User: The target is a PEGA domain-containing protein from Micromonospora.

Target sequence: MPVITFRRAFDVAISRQMMIEIDGEIIGSLERGASQSFVVAPGPYVVRVRLDRQSSRPIHVDLDDTETITLEAAAGKRSSTVATRWSSRRKCALDLWLR

Starting minibinder: QKEAEEIAKELVKKIAEMAVKYEKEVKEEEILFAIRRGKALVSAEYDKKNGKLDAKVSFSGNNVEVTASYDFKTGKFTSKLIPQ

In silico complex, binder last:
């Protein structure tokens, strides 16, 4: 069974819970610096994180039987490297990227 | 290595198929994809307006990265191996 892991950085949103969304449904939450893993059926998913009224850009993933992917998430304007911001900016306040 | 670029080409081809499948369902002009297959980890962005798919493929166990582009209008695939 494939596994999707979300890791939340030690970002500036100290006491706020970051919600994990897969295919439009909230399936979990992350405190600062926490991780949560989900065992899912193989196939395509759309993943996103949300905090209050903010969200990340969605990422389309496709998982085979044995693959594990890890996504990192951060609230606030934490500078990822230019290489991990995939295009010039849309106004998404949360970052989500492949680790 | 030539093997890394061939693996990258096959994975980008799969992402190109996904991009065609999903482009009408996604209202954003850019669609982000992430795939893992074995040692290869692919992140990619499809730009609907320009018809271009840009990808970065990294390989665990090697300090090697392949950047790749596919142009849907011309069918042209290009790639570049970048040692780390």
């Amino acid at each position: 069974m494939p596994v999707i892991t979300f890791r939340r950085a030690f970002d500036v949103a100290i006491s706020r819970q970051m919600m994990i969304e897969i295919d439009g449904e909230i399936i979990g939450s992350l405190e600062r610096g926490a991780s949560q893993s989900f065992v899912v059926a193989p196939g395509p998913y759309v993943v996103r994180v949300r905090l209050d009224r903010q969200s990340s850009r969605p990422i389309h993933v496709d998982l085979d039987d044995t693959e594990t992917i890890t996504l990192e998430a951060a609230a606030g304007k934490r500078s990822s490297t230019v290489a991990t911001r995939w295009s010039s900016r849309r106004k998404c306040a949360l970052d989500l990227w492949l680790r | 290595q030539k093997e890394a670029e061939e693996i990258a080409k096959e994975l980008v081809k799969k992402i190109a198929e996904m991009a065609v499948k999903y482009e009408k369902e996604v209202k954003e002009e850019e669609i982000l994809f992430a795939i893992r297959r074995g040692k290869a980890l692919v992140s990619a962005e499809y730009d609907k307006k320009n018809g271009k798919l840009d990808a970065k493929v990294s390989f665990s166990g090697n300090n090697v990265e392949v950047t790749a582009s596919y142009d849907f209008k011309t069918g042209k695939f290009t790639s570049k191996l970048i040692p780390q």

Model: All structures and outcomes here are computed, with each swap's effect inferred from a predicted complex rather than measured.

User: Does swapping the binder's arginine 37 to histidine raise binding?

Model: It doesn't; it lowers predicted binding. Arg37 forms a salt bridge with target Asp62 and hydrogen bonds to its backbone. The shorter, mostly neutral histidine only grazes target Asp64, and a new contact between binder Arg36 and target Ile69 apparently cannot compensate. The starting design remains the template, the best design so far.

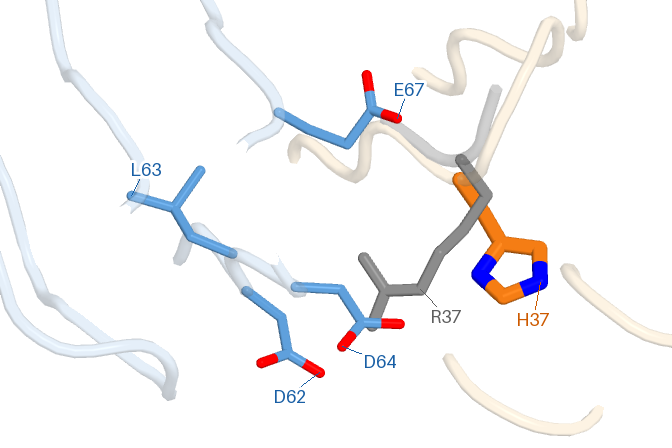
Arginine 37 to histidine, with the old side chain gray, the new one orange, and target Asp62, Leu63, Asp64 and Glu67 blue. Dashes in these pictures mark polar contacts in a single prediction; only those that persist from model to model count as bonds in the text.

User: Is binding lost with glutamate 30 to aspartate?

Model: No, it's predicted to be preserved. Either acid forms a salt bridge with target Arg57, suggesting that this spot on the binder's first strand tolerates a shorter reach. With no clear gain, the template keeps Glu30.

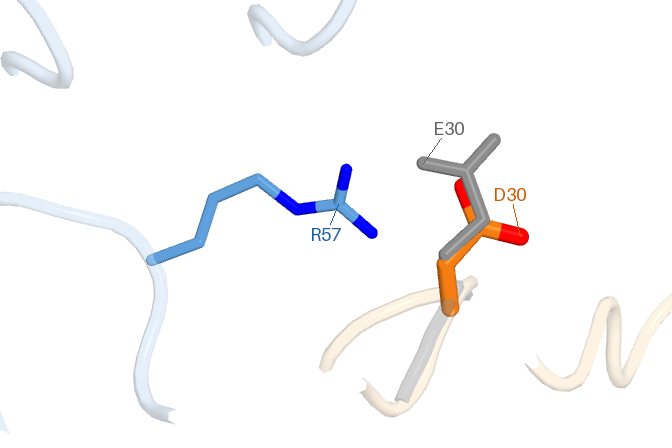
Glutamate 30 to aspartate beside target Arg57, with the old binder laid onto the new pose.

User: Is leucine 32 to histidine an upgrade over the template?

Model: No, it's a predicted downgrade. Leu32, also in the first strand, rests against target Arg57 and Ile59. Histidine keeps those contacts and the backbone pairing with target His60, and adds a hydrogen bond to Arg57, but loses another to His60. A nonpolar side chain may suit this patch better.

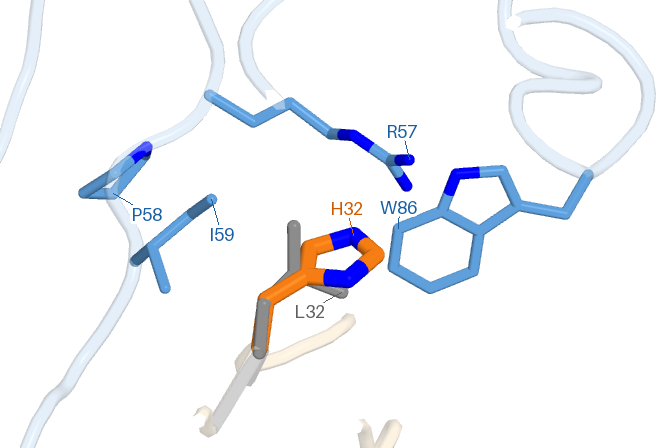
Leucine 32 to histidine, with target Arg57, Pro58, Ile59 and Trp86.

User: Summarise what phenylalanine 33 to asparagine does to binding.

Model: Greatly reduced binding is predicted. Phe33 lies against target His60, whereas the variant has no reliable placement on the target. A small polar amide probably cannot replace the ring's broad packing surface.

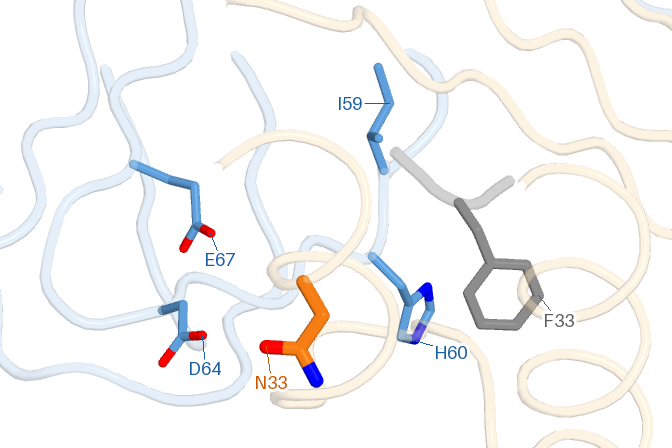
Phenylalanine 33 to asparagine, laid onto the template's pose, with target Ile59, His60, Asp64 and Glu67.

User: Would phenylalanine 33 to histidine likely compromise the binder's hold?

Model: Yes, severely, according to the prediction. No dependable complex emerges to show whether the contact with target His60 survives. A ring alone seems insufficient, so phenylalanine's size and hydrophobicity may both matter. Phe33 stays.

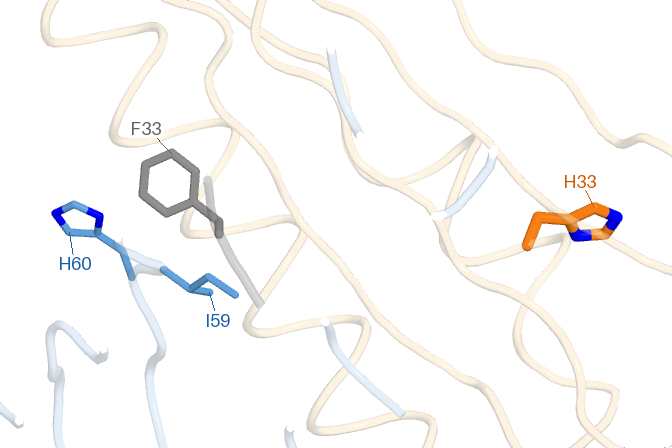
Phenylalanine 33 to histidine, laid onto the template's pose, with target Ile59 and His60.

User: Say whether alanine 34 to phenylalanine raises binding.

Model: It doesn't; modelled binding falls sharply. Ala34 pairs its backbone with target His60 and touches target Leu98. The variant's position is uncertain, perhaps because the rigid ring cannot fit where the binder and target strands meet.

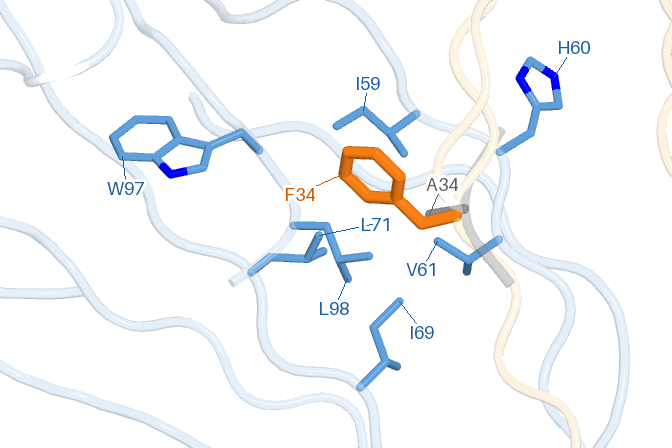
Alanine 34 to phenylalanine, with target residues including His60, Val61 and Leu98.

User: Is binding lost with alanine 34 to leucine?

Model: No, computed binding is about the same. Leucine keeps alanine's contacts, reaches target Val61 and adds backbone pairing with target Asp62. Nearby, binder Arg36 and Gly38 gain backbone hydrogen bonds, though Arg36 loses its bond to target Thr68. The extra contacts bring no net benefit, so the template is unchanged.

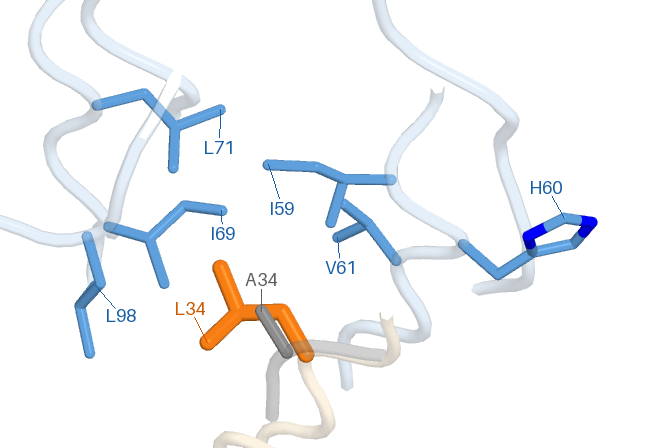
Alanine 34 to leucine, with target residues including His60, Val61 and Leu98.

User: Is alanine 44 to tryptophan an upgrade?

Model: No, it's a large predicted downgrade. Ala44, in the binder's second strand, makes no consistent contact with the target, yet the variant yields no trustworthy complex. Contacts don't explain this; the bulky ring might disturb the binder's own fold.

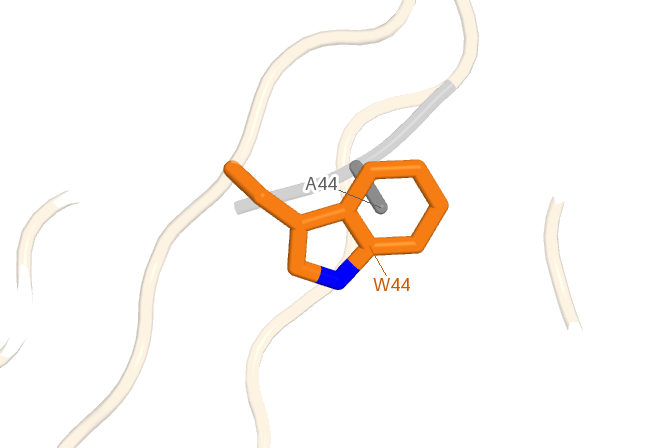
Alanine 44 to tryptophan, with no target residue close enough to draw.

User: What is the binding consequence of leucine 32 to glutamate?

Model: Reduced binding, as modelled. Glutamate still touches target Ile59 and pairs with the His60 backbone, but gives up leucine's packing against target Arg57 and a further hydrogen bond to His60. Placing a charge beside isoleucine is plausibly costly.

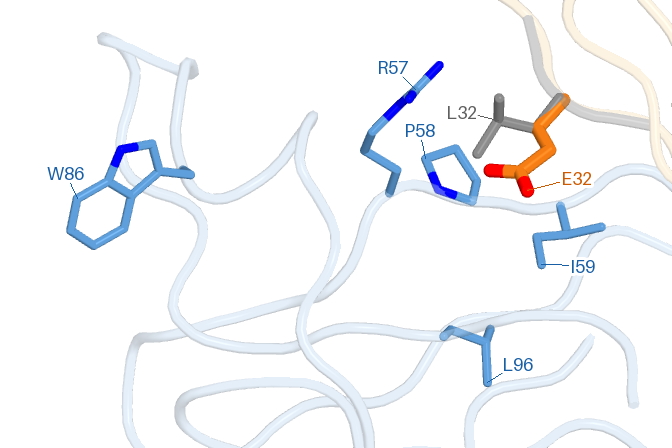
Leucine 32 to glutamate, with target residues including Arg57, Ile59 and Trp86.

User: Would valine 26 to serine likely compromise the hold?

Model: Unlikely; the hold is predicted to tighten. Val26 sits in a binder loop and only brushes target His60, and serine has no persistent target contact. However, binder Glu30 gains a backbone hydrogen bond to target Arg57, so the smaller, polar residue may let the loop and adjoining strand settle better. This variant becomes the template.

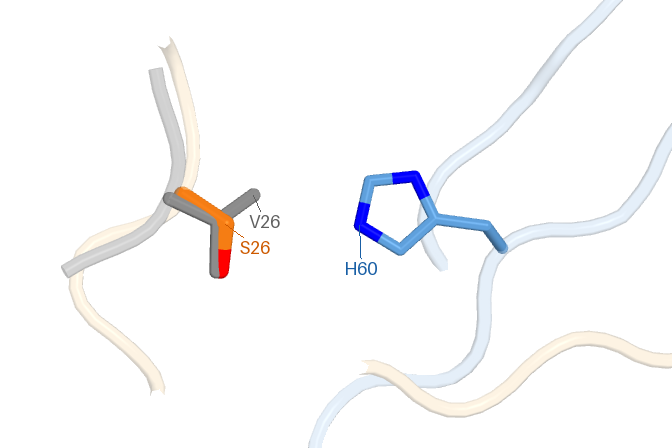
Valine 26 to serine, with target His60.

User: On that template, does arginine 37 to lysine raise binding?

Model: It doesn't; predicted binding drops. Here Arg37 forms salt bridges with target Asp62 and Asp64 and hydrogen bonds to the Asp62 backbone. Lysine pairs with target Asp64 and Glu67 but leaves Asp62, and binder Gly38 loses its backbone hydrogen bond to Glu67. Arginine's branched tip seems to supply more than charge alone.

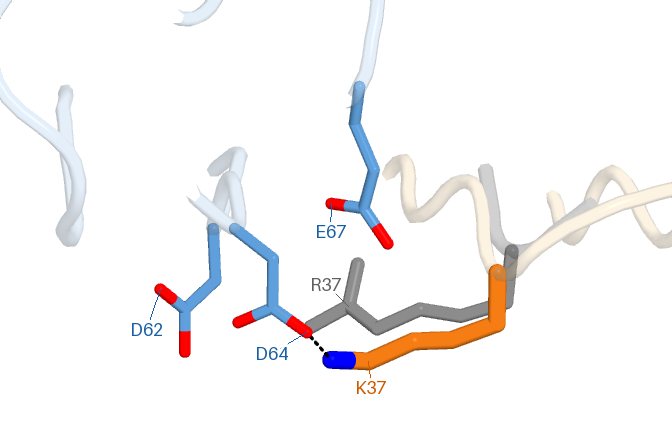
Arginine 37 to lysine, with target Asp62, Asp64 and Glu67.

User: Is binding lost with glutamate 28 to leucine?

Model: Yes, it's expected to decline steeply. Glu28, in the binder's loop, leans on target Pro58, while the variant cannot be placed with confidence. That contact hardly explains so large an effect; the loss of negative charge or a change in loop shape may contribute.

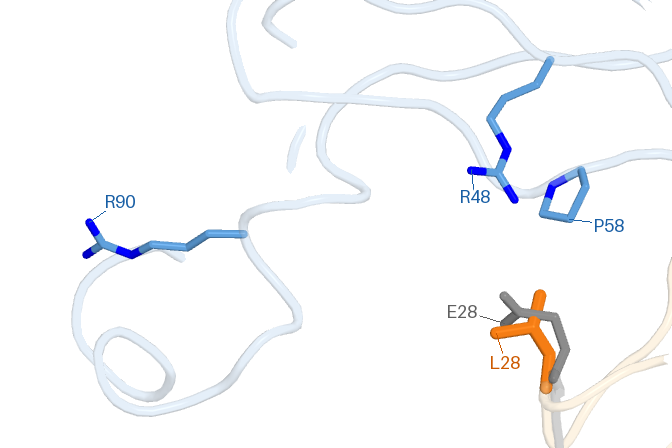
Glutamate 28 to leucine, with target Arg48, Pro58 and Arg90.

User: With Ser26 in place, is leucine 32 to glutamate an upgrade?

Model: No, it's again a predicted downgrade. In this template Leu32 nestles against target Arg57, Ile59 and Trp86. Glutamate retains only the Ile59 contact and the backbone pairing with target His60, which supports a need for nonpolar packing here.

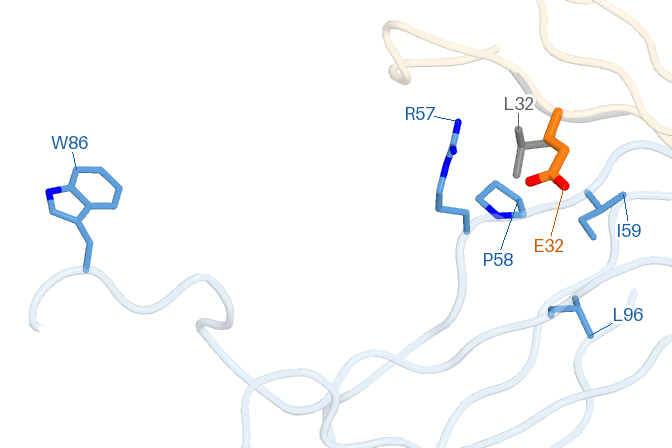
Leucine 32 to glutamate, with target Arg57, Pro58, Ile59, Trp86 and Leu96.

User: Summarise the effect of leucine 32 to aspartate.

Model: Weaker predicted binding. Aspartate gains a salt bridge with target Arg57 but stops packing against it and Trp86. New contacts appear elsewhere, including backbone pairing between binder Ala34 and target Asp62, yet they apparently cannot replace leucine's hydrophobic fit. The template keeps Leu32.

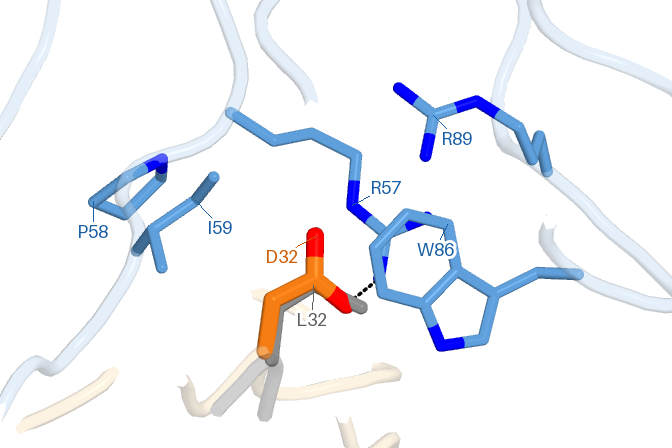
Leucine 32 to aspartate, with target residues including Arg57, Ile59 and Trp86.

User: Would lysine 56 to aspartate likely compromise the hold?

Model: Unlikely; the modelled hold stays about the same. Lys56, in the binder's third strand, sits near the similarly charged target Arg85. Aspartate removes that apparent repulsion but scarcely reaches the arginine, so the pair may be too peripheral to matter. The swap is not carried forward.

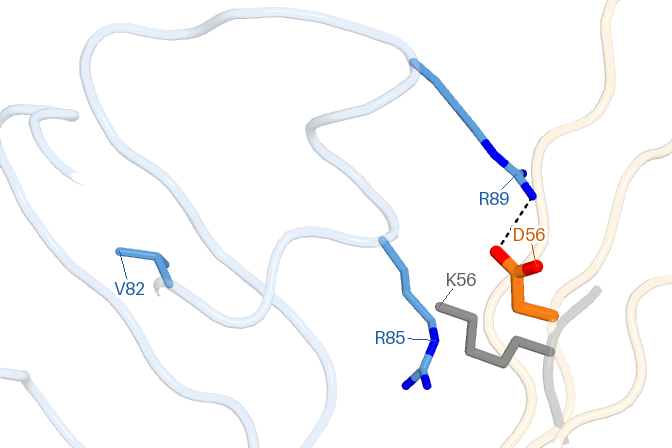
Lysine 56 to aspartate, with target Val82, Arg85 and Arg89.

User: Say whether alanine 34 to glycine raises binding.

Model: It does, in the prediction. Glycine gives up alanine's contact with target Leu98 but keeps the backbone pairing with target His60, and binder Leu41 now reaches target Arg99. Added backbone freedom may help the strands fit together; size alone is an unlikely explanation, since leucine is tolerated. This variant becomes the template.

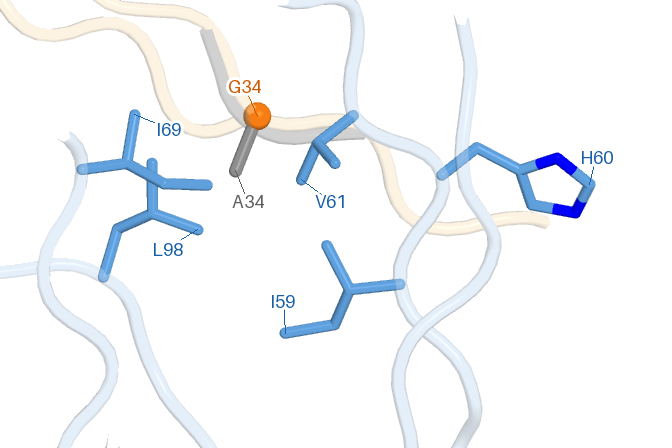
Alanine 34 to glycine, with target Ile59, His60, Val61, Ile69 and Leu98.

User: Which design is best overall?

Model: The one carrying valine 26 to serine and alanine 34 to glycine. Its predicted binding is far better than the starting design's, and its interface is modelled with confidence.

Final sequence: QKEAEEIAKELVKKIAEMAVKYEKESKEEEILFGIRRGKALVSAEYDKKNGKLDAKVSFSGNNVEVTASYDFKTGKFTSKLIPQ

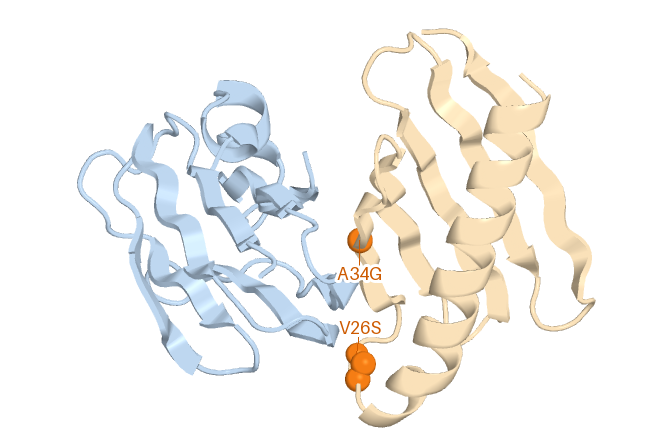
The whole final complex, with the target pale blue, the binder pale orange and the side chains that differ from the start as orange spheres.

User: What does this target want from a binder?

Model: The predictions favor a binder strand that pairs with the backbone of target His60 through positions 32 and 34. Along it, they favor hydrophobic Leu32 against target Arg57 and Ile59, and Phe33 against His60. Glycine does best at 34, though alanine and leucine also fit.

Complementary charges flank that core. Either acid at binder position 30 pairs with target Arg57, as does binder Glu45. At the other end, binder Arg36 meets target Glu67, and binder Arg37 meets target Asp62 and Asp64. In the binder's loop, serine is favored over valine at 26, and glutamate over leucine at 28.

The predictions argue against histidine or acids at 32, asparagine or histidine at 33, lysine or histidine at 37, and bulky aromatics at 34 or 44. They also caution against judging a swap by its new contacts, since both retained swaps shrink a side chain and gain a contact elsewhere.